Designing a minibinder against a GIY-YIG nuclease family protein

The target was a GIY-YIG nuclease family protein from Oscillospiraceae.

Target sequence: MARTEHQKELLAAYRERPITGAVCAVTDTVSGRTLLLASPNPAGQRNRFQFAVSTDMPLHPAMAADWRAHGGAAFTFTQLETLEKKPDQTDRQFQEELELLRDIWRERLAAEGKEFYR

Starting binder sequence: MSDSELFDYFLAFISRGLREGEISVRQAIRNVEKFIRYLENQEREDPEEAEEVIRLLRVLLAILKALAN

Folding the sequences together gives this model.
Amino acid sequence: MARTEHQKELLAAYRERPITGAVCAVTDTVSGRTLLLASPNPAGQRNRFQFAVSTDMPLHPAMAADWRAHGGAAFTFTQLETLEKKPDQTDRQFQEELELLRDIWRERLAAEGKEFYR
Amino acid sequence: MSDSELFDYFLAFISRGLREGEISVRQAIRNVEKFIRYLENQEREDPEEAEEVIRLLRVLLAILKALAN
């Protein structure tokens, strides 16, 4: 073995730099309705949003009516809160934590009178 | 998402929209043209994959234009 088990573990830990997910909100600025997303890859989710706007393709079917009425340019993409993946979490566990965080945000925003596409 | 995955996602949107009468053939043509421009106007991580997707989009565009006549 060219390297010790300790050296291999250090290299693996370095290569597996922390992954940051987010609860994202896509909001129709005309209606105020919001789609909340528990995203383990917020940059990728933002790219999907930008693709949807660029191609005039509603990001989600529930948005289709508002998208047709107001246009994709009326929608915004924001990150409400980031969450760092722990080294000992599986992808599944991380997704579950992001979904819990999204549910907390949904309750908070609903109490403020926000409506959601779901 | 890879450009191939974006194509699959896009094709599902176009197919459903046309089947359900949610978009017209003319709107689908505009959507396809916009996707081609999206790929051409940005540097792609896998240019060979992007070129293949553009070829598929041009075939789709030709089919849609024939349907519009």

All the structures and binding outcomes that follow were computed by a model, and none was measured.

1. The first mutant had phenylalanine in place of Tyr9, in the binder's first helix, and computed binding went up. Tyrosine had rested against the target's Phe51 and Met57 and hydrogen-bonded to the backbone of its Leu59. Phenylalanine gave up that bond, kept both neighbours and also reached the target's Arg48, suggesting that the ring mattered more than the hydroxyl. This became the working design.

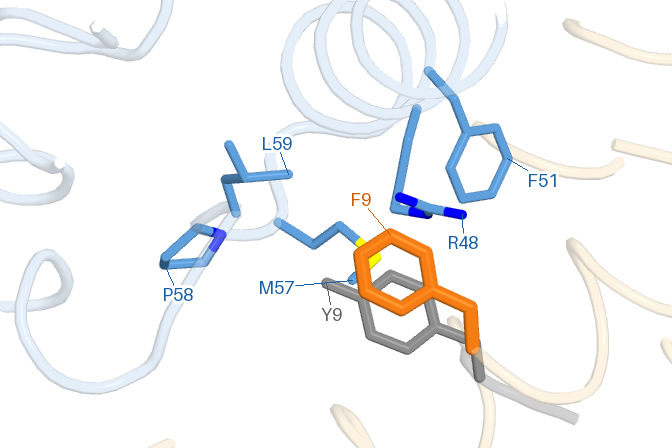
Phenylalanine in place of Tyr9, with the old side chain gray, the new one orange, and target residues including Arg48, Phe51, Met57 and Leu59 blue. In every panel, a dashed line is a polar contact in that particular model; only those that persist from model to model count as bonds in the text.

2. One helical turn along, histidine in place of Phe13 was predicted to be deleterious. Both rings lay against the target's Met57 and Pro58, so the partners had not changed. Perhaps the smaller, more polar histidine suited those nonpolar side chains less well in this pose. The working design kept phenylalanine.

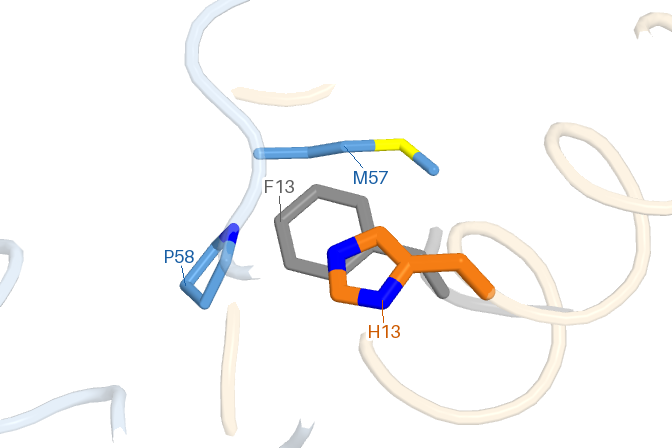
Histidine in place of Phe13, beside the target's Met57 and Pro58.

3. Arginine in place of Gly17, further along the first helix, brought a predicted gain. Glycine had made no lasting contact, whereas arginine formed a salt bridge with the target's Asp56. The binder also shifted: its Leu6 moved from target Phe51 to Arg48, its Phe9 traded target Arg48 for Pro61, its Phe13 reached target Asp56, and its Met1 left target Arg48. The gain could have come from the charge pair, the new seating or both. The swap was carried forward.

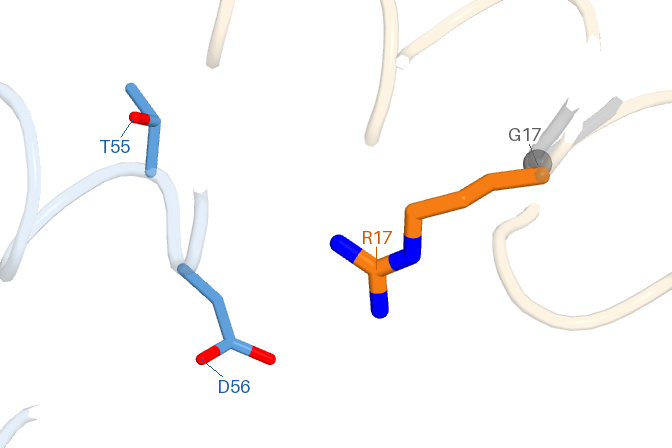
Arginine in place of Gly17 near the target's Thr55 and Asp56, with the old binder laid onto the new pose.

4. The next mutant combined tyrosine in place of Phe9, histidine in place of Phe13 and glutamate in place of Gln42, a loop residue. It was superior by the score and became the working design. Tyr9 kept the target's Met57 and Pro61 as neighbours and added a hydrogen bond to the backbone of its Pro58. His13 stayed on target Met57, lost touch with Pro58 and hydrogen-bonded to the backbone of Asp56. Glu42 bonded to target Asn47, as glutamine had. The new backbone bonds may have suited the shifted pose, though no single swap could be credited.

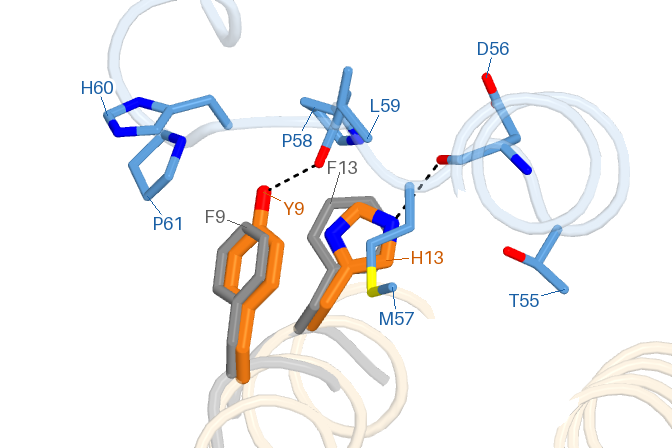
Tyrosine in place of Phe9 and histidine in place of Phe13, along the target's stretch from Thr55 to Pro61.

5. Tryptophan in place of Tyr9, tyrosine in place of His13 and lysine in place of Glu42 together gave a large predicted loss. The original residues had all made hydrogen bonds, to the target's Pro58, Asp56 and Asn47 respectively, and the mutant could not be placed reliably. Larger rings may have crowded the target's loop, but their effect could not be separated from the charge reversal. None was kept.

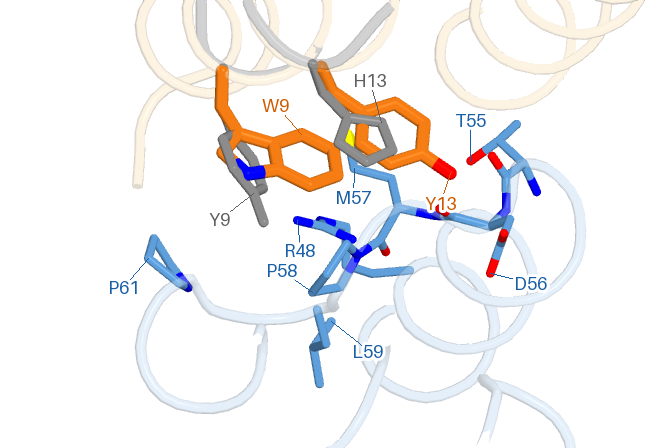
Tryptophan in place of Tyr9 and tyrosine in place of His13, laid onto the earlier design's pose near the target's Asp56, Met57, Pro58 and Pro61.

6. With arginine in place of Ser4, early in the first helix, computed binding went up. Neither side chain was in steady touch with the target, so the contacts did not explain the gain. Arg4 joined the working design.

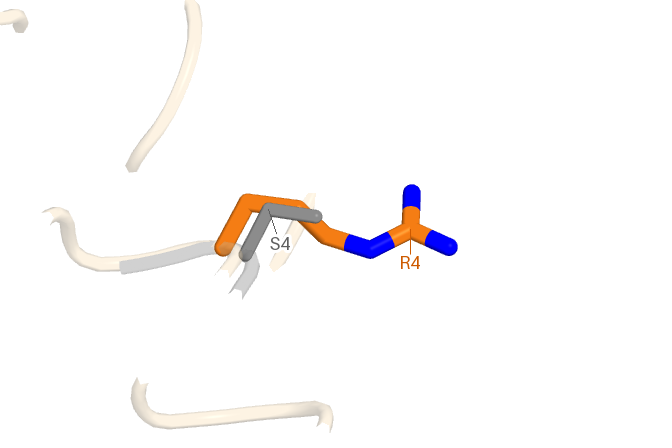
Arginine in place of Ser4, with no target residue close enough to draw.

7. Glycine in place of Tyr9 was predicted to be very harmful. Tyrosine had covered the target's Met57, Pro58 and Pro61 while bonding to the Pro58 backbone, and glycine only grazed Met57. Removing the side chain probably left this nonpolar patch uncovered, and glycine's flexibility may also have loosened the helix. Tyr9 stayed.

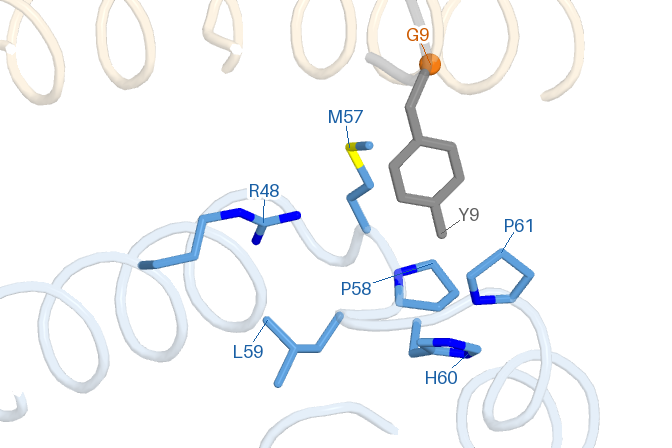
Glycine in place of Tyr9, facing the target's Met57, Pro58 and Pro61.

8. This mutant carried tryptophan in place of Arg16 in the first helix, with tyrosine in place of Asn31 and valine in place of Tyr38 in the second. Computed binding went down sharply, and the swaps were dropped. Arg16 had sat near a like charge, the target's Arg68; Asn31 had touched target Thr55; and Tyr38 had spanned target Asn47, Arg48 and Phe51. No dependable pose emerged afterwards. Losing the broad Tyr38 ring was one plausible cause, but so was the added bulk at the other sites.

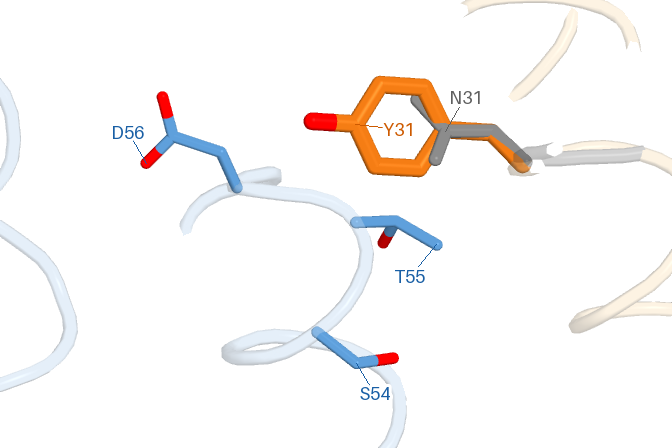
Tyrosine in place of Asn31, laid onto the earlier design's pose beside the target's Ser54, Thr55 and Asp56.

9. Phenylalanine in place of Tyr9, threonine in place of Gln27 and glutamine in place of Asn69 were together predicted to be neutral. Phenylalanine lost the backbone hydrogen bond but still covered the target's Met57, Pro58 and Pro61, again pointing to the ring as the useful part. Binder positions 27, in the second helix, and 69, at the chain's end, had no regular target partner before or after. The working design was unchanged.

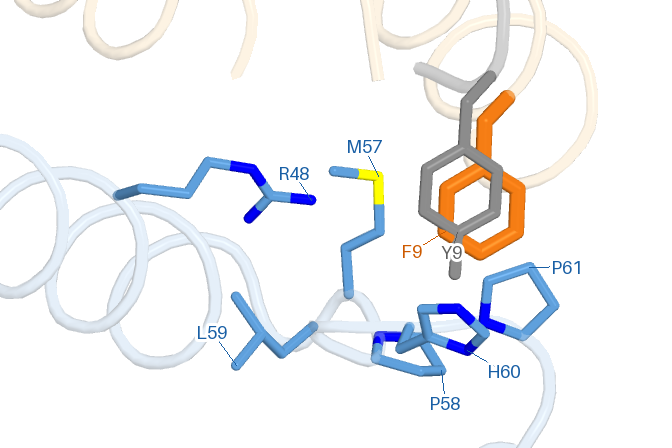
Phenylalanine in place of Tyr9, shown with the target's Arg48 and its loop from Met57 to Pro61.

10. A large predicted loss followed from proline in place of Phe10. The phenylalanine had nestled against the target's Phe51 and Met57, and without it the binder's position was uncertain. Proline removed an aromatic surface and, lacking a backbone amide hydrogen, probably disturbed the first helix as well. Phe10 was retained.

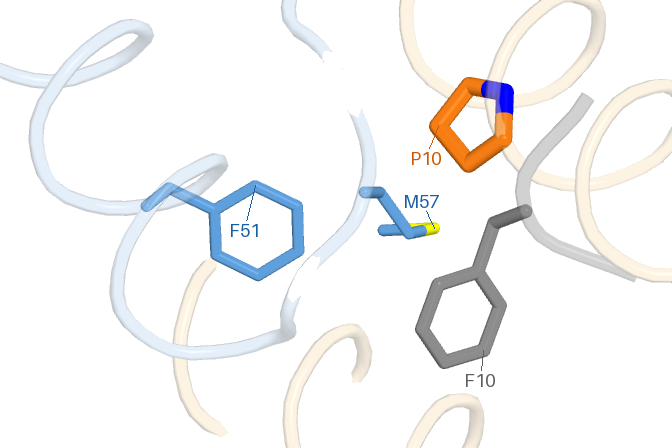
Proline in place of Phe10, next to the target's Phe51 and Met57.

11. Threonine in place of Gln27, now on its own, was predicted to be harmless. Neither residue engaged the target from this site on the second helix, which fitted the lack of change. The swap was not carried forward.

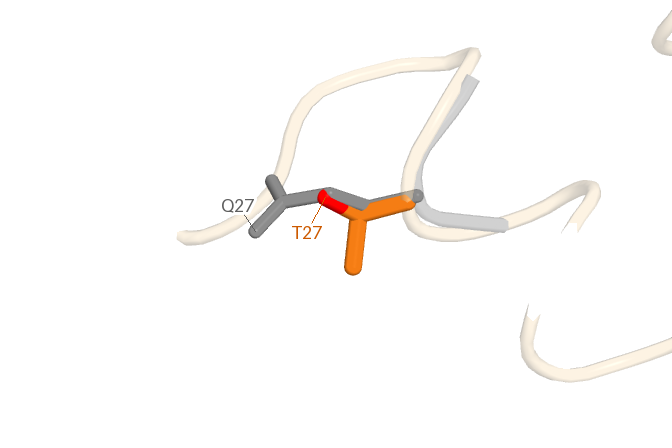
Threonine in place of Gln27, with no target residue near enough to show.

12. Glutamine in place of Glu42 left computed binding about level. Either side chain hydrogen-bonded from the binder's loop to the target's Asn47, so the negative charge appeared unnecessary for pairing with that neutral amide. The working design kept glutamate.

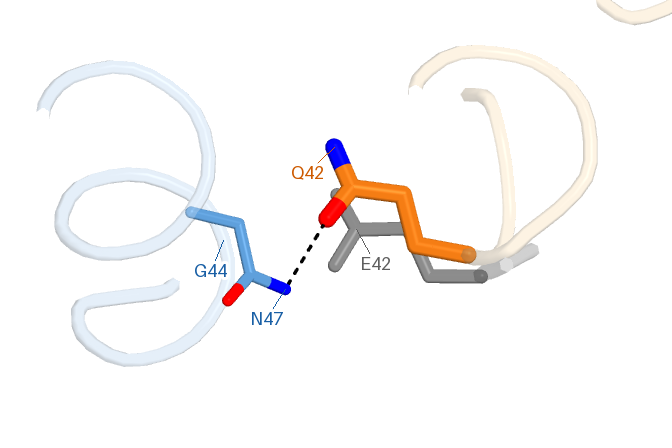
Glutamine in place of Glu42, near the target's Gly44 and Asn47.

13. The mutant with asparagine in place of Leu6, in the first helix, was far inferior by the score. Leucine had leaned on the target's Arg48 and Phe51, whereas asparagine only brushed those residues and Met57. A short polar amide was probably a poor substitute for hydrocarbon against an aromatic ring and the long stem of an arginine. Leu6 remained.

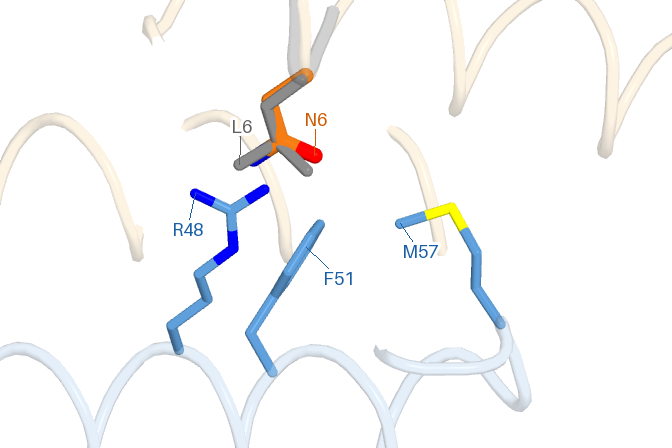
Asparagine in place of Leu6, with the target's Arg48, Phe51 and Met57.

14. Phenylalanine in place of His13, glycine in place of Arg17 and serine in place of Glu20, all in the first helix, were jointly predicted to be neutral. The hydrogen bond and salt bridge to the target's Asp56 both disappeared, while phenylalanine settled against its Asp56, Met57 and Pro58. Binder position 20 had no stable contact either way, and the binder's Arg16 no longer sat close to target Arg68. Broader packing and less repulsion may have offset the lost polar bonds. The working design stood.

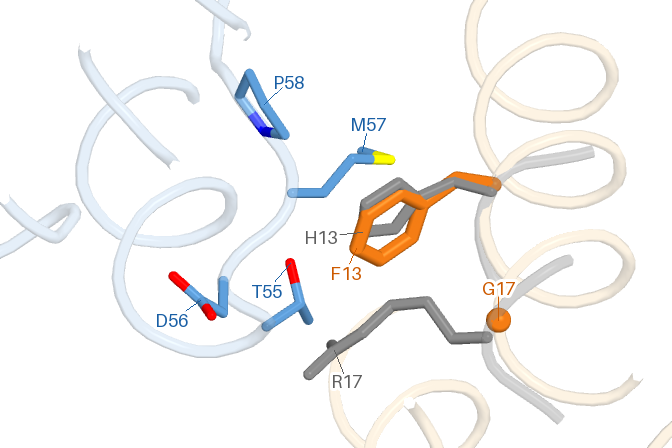
Phenylalanine in place of His13 and glycine in place of Arg17, alongside the target's Thr55, Asp56, Met57 and Pro58.

15. Next came valine in place of Ile14 in the first helix, with glutamine in place of Asn31 and aspartate in place of Arg37 in the second. The set was predicted to be strongly deleterious and was discarded. Glutamine touched the target's Thr55 just as asparagine had, and the other positions made no persistent contact before or after, so the contacts left the loss unexplained. Valine and aspartate generally favor helices less than the residues they replaced, so the binder's own fold may have suffered.

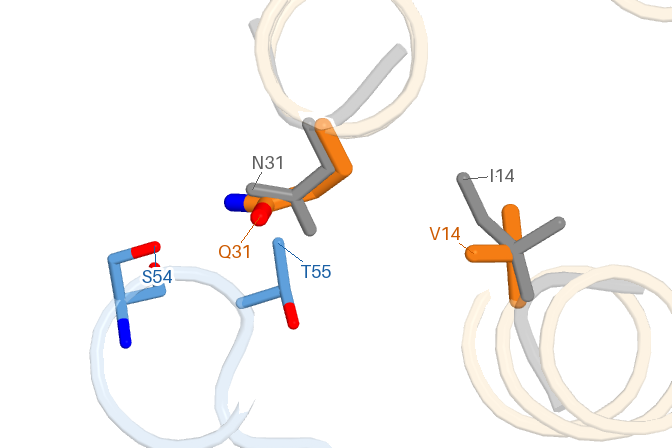
Glutamine in place of Asn31 and valine in place of Ile14, with the target's Ser54 and Thr55.

16. With glutamate in place of Leu6, computed binding went down steeply. Glutamate stayed against the target's Arg48 and even formed a salt bridge with it, but lost leucine's contact with target Phe51. As with asparagine, the likely lesson was that this site needed nonpolar packing, for which a charge pair did not compensate. The swap was rejected.

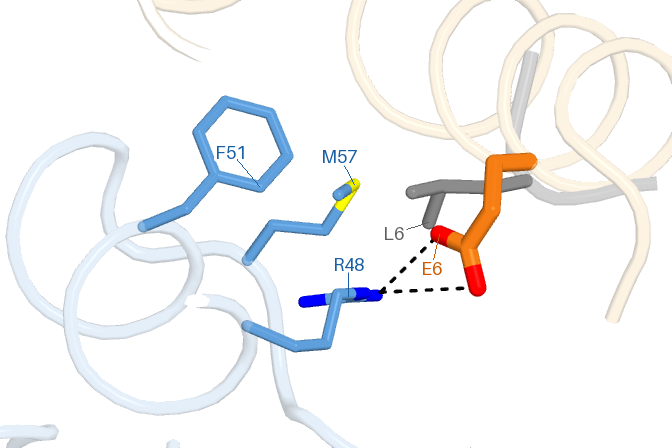
Glutamate in place of Leu6, beside the target's Arg48, Phe51 and Met57.

17. Isoleucine in place of Tyr9 produced a large predicted loss. Where tyrosine had spread over the target's Met57, Pro58 and Pro61 and bonded to the backbone, isoleucine scarcely reached Met57. Being hydrophobic was apparently not enough without the reach and flat face of the ring. The working design kept its tyrosine.

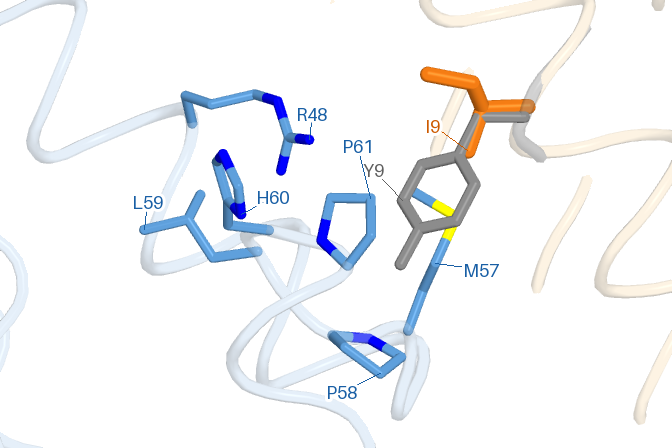
Isoleucine in place of Tyr9, opposite the target's Met57, Pro58 and Pro61.

18. Lysine in place of Tyr9 was predicted to be harmful, though less so than glycine or isoleucine. Tyrosine's packing and backbone bond on the target's loop gave way to a glancing contact with Met57. A flexible, charged chain seemed unable to stand in for the ring, and the contacts did not show why this loss was smaller. It was not adopted.

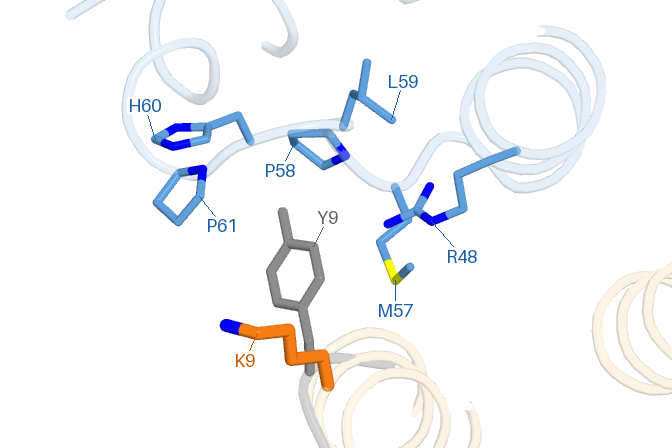
Lysine in place of Tyr9, near the target's Arg48, Met57, Pro58 and Pro61.

The best design overall was the sixth mutant, which was far superior to the start by the score and had a confidently predicted interface. It carried arginine in place of Ser4, histidine in place of Phe13, arginine in place of Gly17 and glutamate in place of Gln42, with position 9 back at its original tyrosine.

Final binder sequence: MSDRELFDYFLAHISRRLREGEISVRQAIRNVEKFIRYLENEEREDPEEAEEVIRLLRVLLAILKALAN

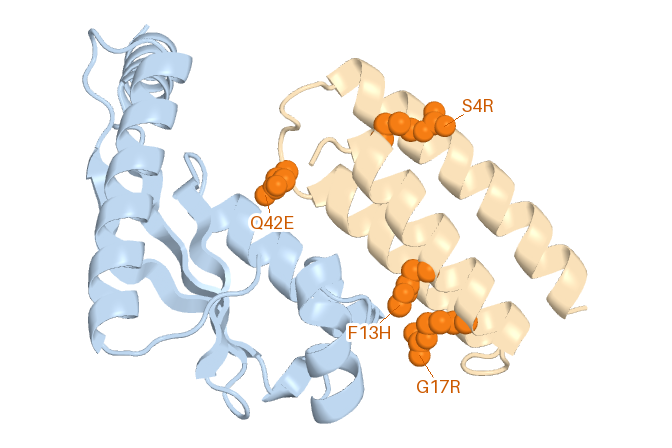
The whole final complex, with the target pale blue, the binder pale orange and the side chains that differ from the start as orange spheres.

The predictions favored a binder that laid nonpolar side chains over the target's Phe51 and its loop residues Met57, Pro58 and Pro61. On the binder's first helix, that meant leucine at position 6, tyrosine or phenylalanine at 9, and phenylalanine at 10. On the second helix, Phe35 and Tyr38 also covered target Phe51, although neither was tested alone.

Around that centre, the predictions allowed more choice. The binder's His13 and Arg17 made polar bonds to target Asp56, but phenylalanine and glycine did about as well when accompanied by Ser20. Binder position 42 accepted glutamate or glutamine as a partner for target Asn47, and Arg4 was favored without a visible contact. In the final model the binder's Asn31 met target Thr55, its Lys34 bonded to the backbone of target Ser54, and its Glu22 paired with target Arg68, though their separate contributions remained unknown.

The predictions went against small, branched or charged replacements at binder position 9, polar ones at 6 even when a salt bridge formed, and proline at 10. Larger rings at 9 and 13, and swaps at 14, 16, 31, 37 and 38, fared badly only in combinations and so called for caution. Above all, the predictions favored keeping the leucine and the aromatic rings seated on the target, with polar bonds added around them.